Scientist: The target is UPF0109 protein Flexsi_1964, from the Terrabacteria group: MDIVKYTEFLVSSLVDDPEMVKVEMFDEDENTKIIEVMVPENQMKYVIGKSGKNAHALRTLINAFAYIHKMNRVKINISAF

The starting minibinder is: NDEEDELYVPSEDEIAVFRRLGERTGRLAEAGGDKRELIEITREIVEALRPVNPRVARLVEIFLEALEQ

Every verdict on binding comes from a predicted score, and the structures too are computed rather than measured.

The first variant is A29→I, in the binder's second helix, where alanine rests against the target's F9. How does it fare?

Colleague: It ranks higher and becomes the incumbent. Isoleucine keeps that contact, and its larger hydrophobic side chain probably covers more of the aromatic ring.

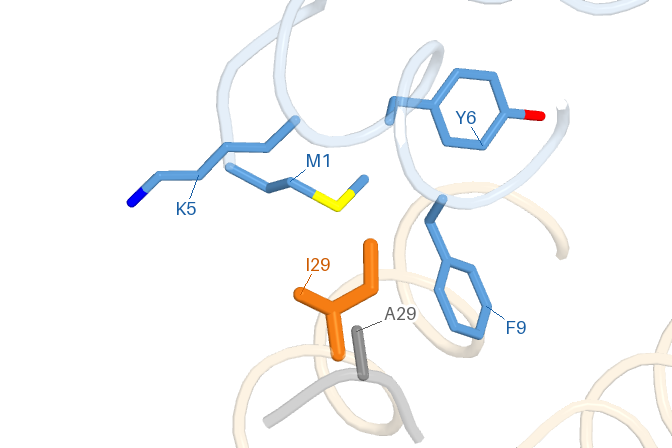
A29→I is shown with the old side chain gray, the new one orange, and target residues M1, K5, Y6 and F9 blue. Only one of the repeated predictions is pictured each time, with dashes for its possible hydrogen bonds; the discussion ignores those that don't recur across predictions.

Scientist: What about V9→Q + L59→Q? The loop valine lies against target Y67, and the leucine, in helix four, against target H56 and T60.

Colleague: The pair is superior by the score, so both carry forward. Q9 only grazes Y67, Q59 keeps both partners, and binder Y8 gains target N63. Glutamine may suit the polar histidine and threonine better than leucine does, but neither change can be credited alone.

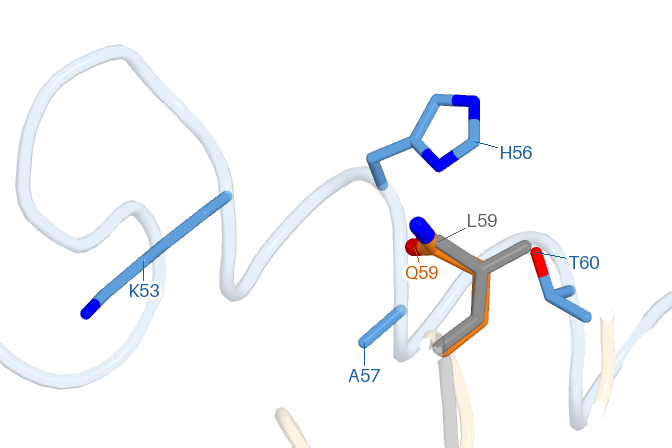
L59→Q appears beside target K53, H56, A57 and T60.

Scientist: Binder V56, in helix four, just brushes target T60. What does V56→A do?

Colleague: It ranks about level, and the incumbent stays. Alanine has no lasting contact with the target, suggesting that the valine's light touch contributes little.

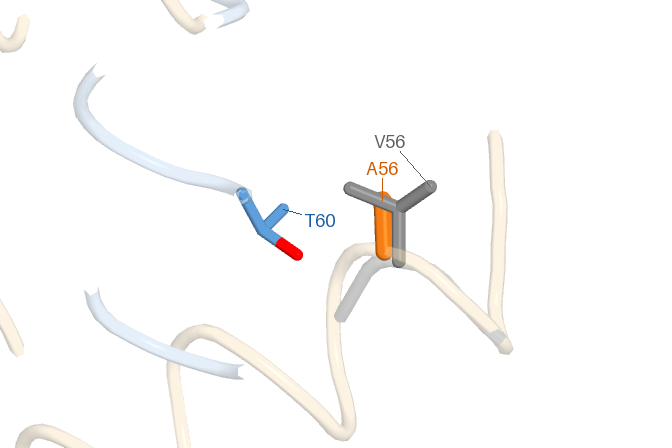
V56→A is drawn with target T60.

Scientist: In the incumbent, I29 meets target M1 and F9. And with I29→G?

Colleague: That variant is less likely to bind, by the model. Glycine hardly reaches F9, while binder Y8 loses target N63 and binder L38 loses target L10. Removing the side chain probably uncovers hydrophobic surface, and glycine may also loosen the helix.

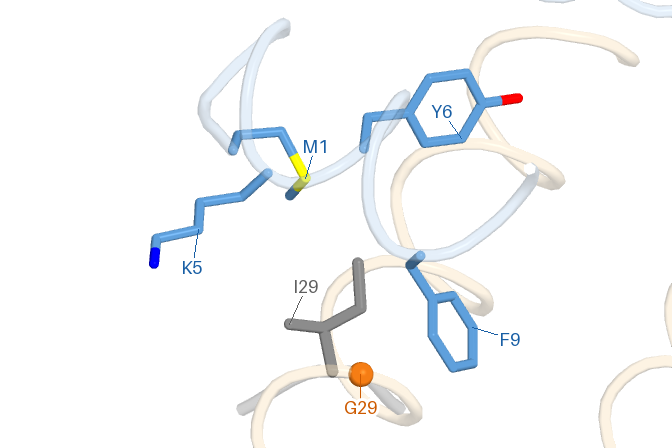
I29→G faces target M1, K5, Y6 and F9.

Scientist: Next is L21→N, in helix two, where leucine skims target Y6 and L61.

Colleague: It ranks lower. Asparagine makes no consistent target contact. Even a lightly touching leucine may help complete the hydrophobic surface, where a polar amide would fit poorly.

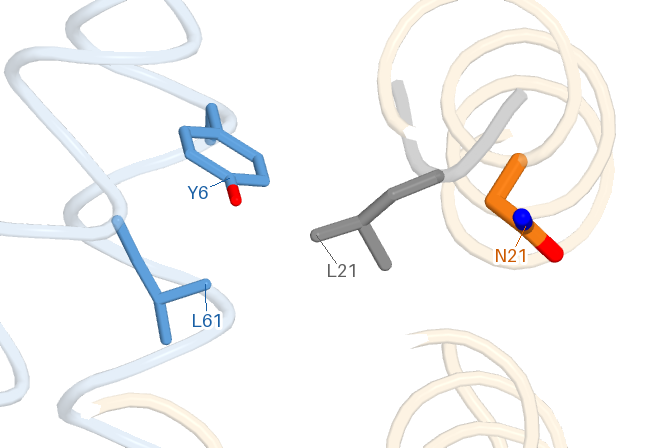
L21→N is shown near target Y6 and L61.

Scientist: Binder F63, in helix four, sits among target L10, L14, L58 and L61. How does F63→W compare?

Colleague: It is far inferior by the score. Tryptophan retains three of those leucines but loses L58, and binder L38 parts from target L10. The pocket seems sized for a single ring, with the bulkier indole unable to settle the same way.

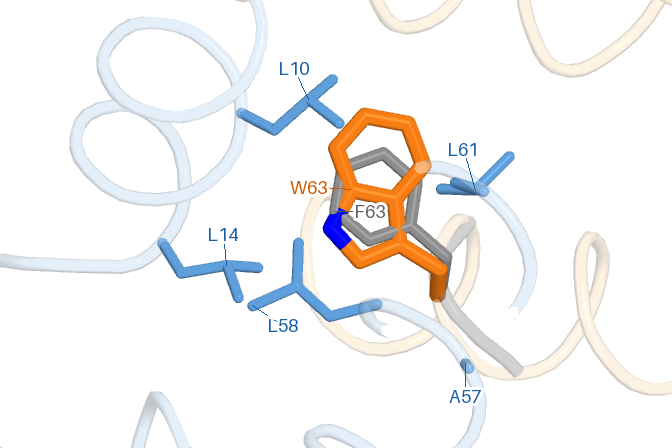
F63→W is surrounded by target L10, L14, A57, L58 and L61.

Scientist: One turn along, binder L67 leans on target S13 and L14. What happens with L67→F?

Colleague: By the model, it is much less likely to bind. The prediction gives no reliable placement, so I can't describe new contacts. A rigid ring may simply be too large there.

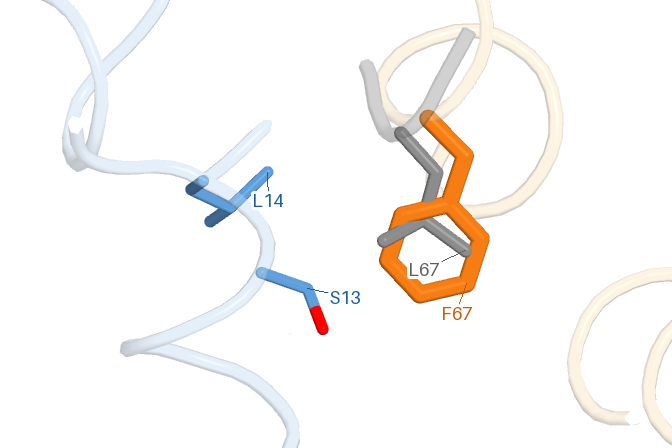
L67→F is drawn with target S13 and L14.

Scientist: Take L38→M, in helix three, where leucine contacts target F9 and L10.

Colleague: The ranking is essentially unchanged, so leucine stays. Methionine holds F9 and gives up L10, which suggests that a flexible hydrophobic chain of similar size suffices.

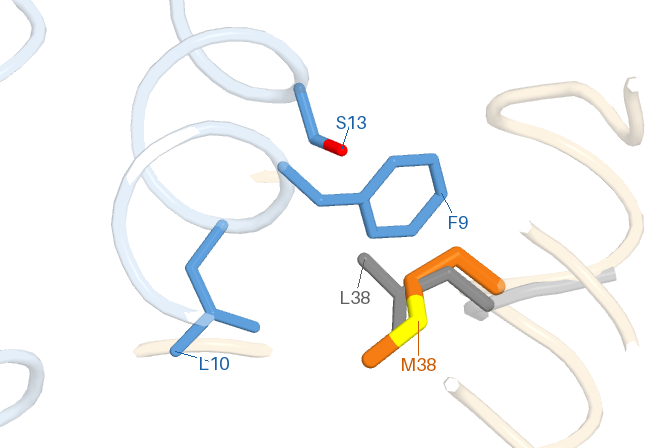
L38→M lies beside target F9, L10 and S13.

Scientist: And L38→W + Q59→N? That replaces the same leucine, plus the glutamine against target H56 and T60.

Colleague: This ranks far lower. W38 keeps F9 and L10 and hydrogen-bonds to target S13. N59 touches and hydrogen-bonds to T60 but loses H56. Binder T25 gains target M1, while binder L67 loses target L14. Tryptophan may crowd its neighbors, or asparagine may be too short; either way, new hydrogen bonds don't guarantee a gain.

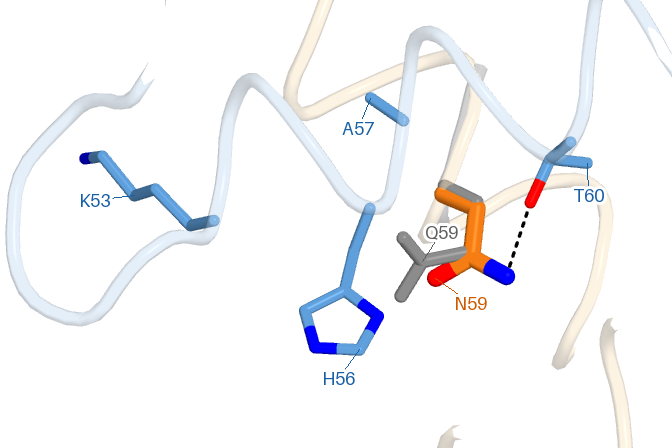
Q59→N appears with target K53, H56, A57 and T60.

Scientist: Binder E6, in the first helix, has a glancing contact with target R73. What of E6→K?

Colleague: It is comparable by the score and isn't kept. Lysine finds no stable partner. Since reversing the charge matters so little, any attraction to R73 is probably minor.

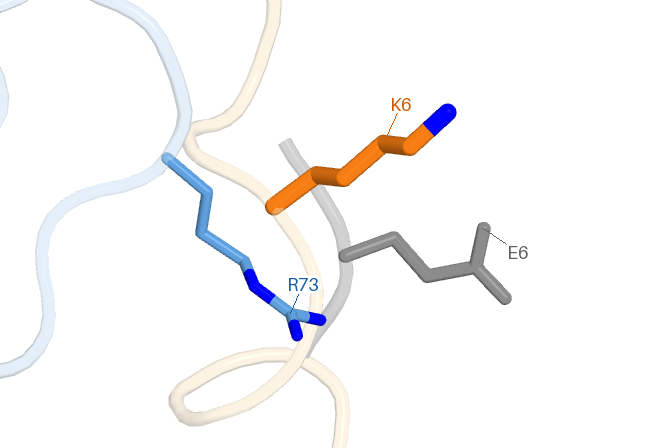
E6→K is shown with target R73.

Scientist: Now P10→I + G22→V. The loop proline rests on target Y67, and the glycine, in helix two, scarcely meets target M1 and F65.

Colleague: They roughly tie with the incumbent, which stands. I10 keeps Y67 and V22 settles against F65, but binder Y8 loses target N63 and A64. Gains and losses may cancel, or both may be small.

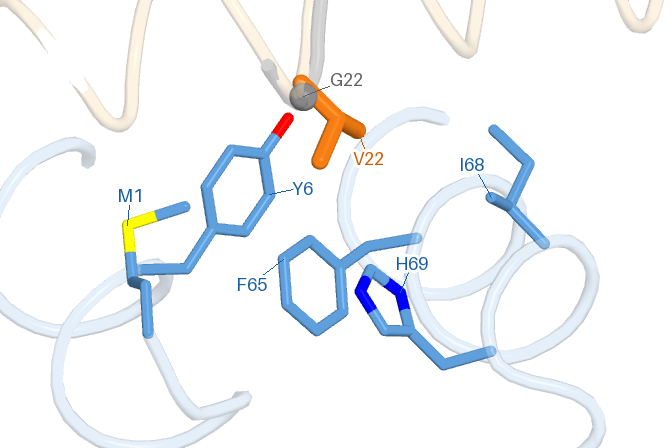
G22→V faces target M1, Y6, F65, I68 and H69.

Scientist: Binder V60, in helix four, presses against target L61. Where does V60→I land?

Colleague: Lower than the incumbent. Isoleucine still meets L61, while binder Q59 trades its packing against target T60 for a hydrogen bond. The extra carbon may nudge the helix, though the contacts don't clearly explain the drop.

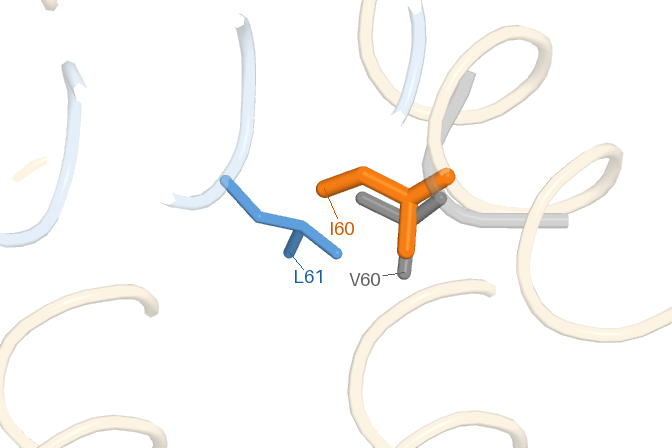
V60→I sits beside target L61.

Scientist: Back at the glutamate that grazes target R73, how about E6→R?

Colleague: It is about as likely to bind, by the model, so glutamate remains. Arginine also only brushes R73. As with lysine, this points to a peripheral position indifferent to charge.

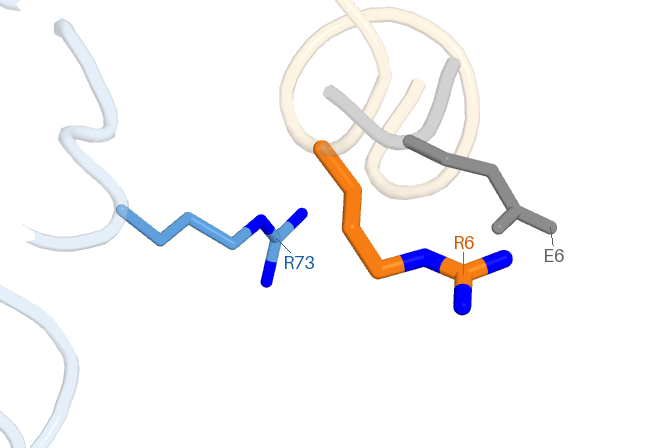
E6→R is drawn near target R73.

Scientist: Consider V60→S + A66→V, both in helix four. V60 contacts target L61, and A66 lightly touches target L14 and N54.

Colleague: The score puts this variant far lower. V66 sits more closely against both partners, but S60 nearly loses L61. Binder Y8, I15 and I29 also lose target N63, Y67 and M1, respectively. Serine may be too small and polar, or the new valine may shift the binder; their effects can't be separated.

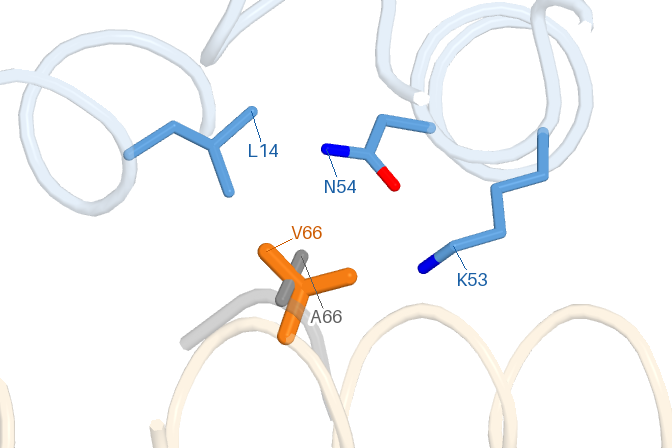
A66→V appears with target L14, K53 and N54.

Scientist: Binder I45, in helix three, has no persistent target contact. What does I45→T give?

Colleague: A design more likely to bind, by the model, and the new incumbent. Threonine has no regular target partner either, and binder L38 loses target L10, so the contacts don't explain the gain. An adjustment among the binder's own helices is one possibility.

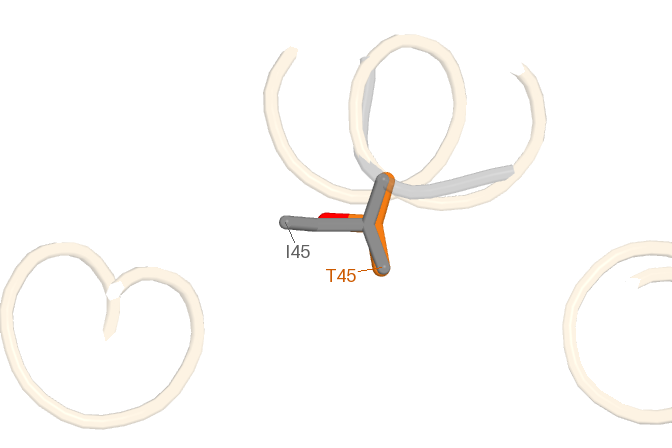
I45→T is shown with no target residue close enough to draw.

Scientist: On that background comes I29→L, replacing the isoleucine against target M1 and F9.

Colleague: The two rank about equally, and isoleucine stays. Leucine keeps both partners, and binder T25 gains target M1. Alongside alanine and glycine, this suggests that hydrophobic bulk matters more here than exact branching.

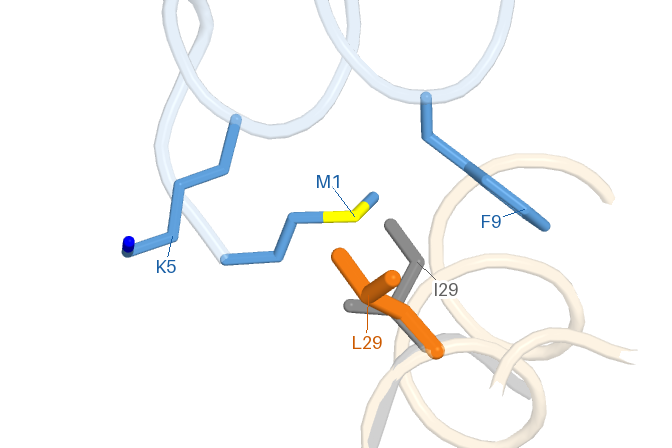
I29→L faces target M1, K5 and F9.

Scientist: And Y8→D? That loop tyrosine now lies against target A64 and Y67.

Colleague: It is on a par by the score and isn't adopted. Aspartate keeps no dependable target contact, so the tyrosine's packing appears dispensable.

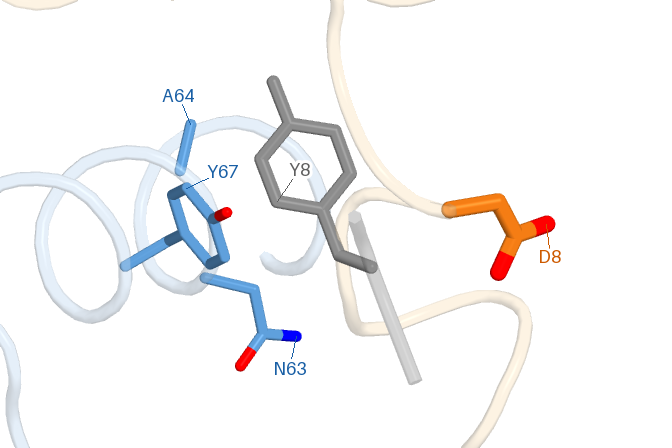
Y8→D is drawn with target N63, A64 and Y67.

Scientist: Which design is best overall?

Colleague: The one carrying V9→Q + A29→I + I45→T + L59→Q. It ranks far higher than the start, and its interface is predicted with confidence.

Its sequence is: NDEEDELYQPSEDEIAVFRRLGERTGRLIEAGGDKRELIEITRETVEALRPVNPRVARQVEIFLEALEQ

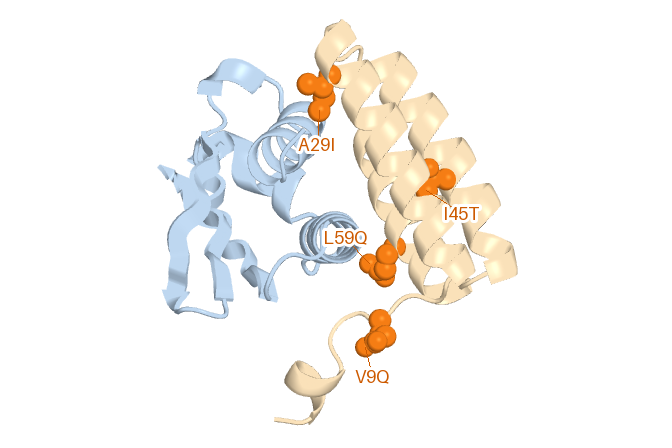
The final complex shows the target in pale blue and the binder in pale orange, with side chains that differ from the start as orange spheres.

Scientist: So what does this target want from a binder?

Colleague: The predictions favor closely fitted hydrophobic side chains against its helices. In binder helix four, that means F63 among the target's leucines, V60 against target L61, and L67 against target S13 and L14. The larger replacement tried at each ranks lower, sharply so at 63 and 67.

Around target F9, they favor isoleucine or leucine at binder position 29 and leucine or methionine at 38. Leucine is preferred to asparagine at binder position 21. Binder Q59 fits beside target H56 and T60, though its predicted benefit is seen only together with Q9, and T45 is favored for no clear interface reason.

Binder I15 and F18 extend the hydrophobic surface over target A64, Y67 and I68, but are untested, while binder positions 6, 8 and 56 tolerate the changes tried. The predictions argue against crowding helix four, stripping side chains from the hydrophobic patch, or adding hydrogen bonds at the expense of packing.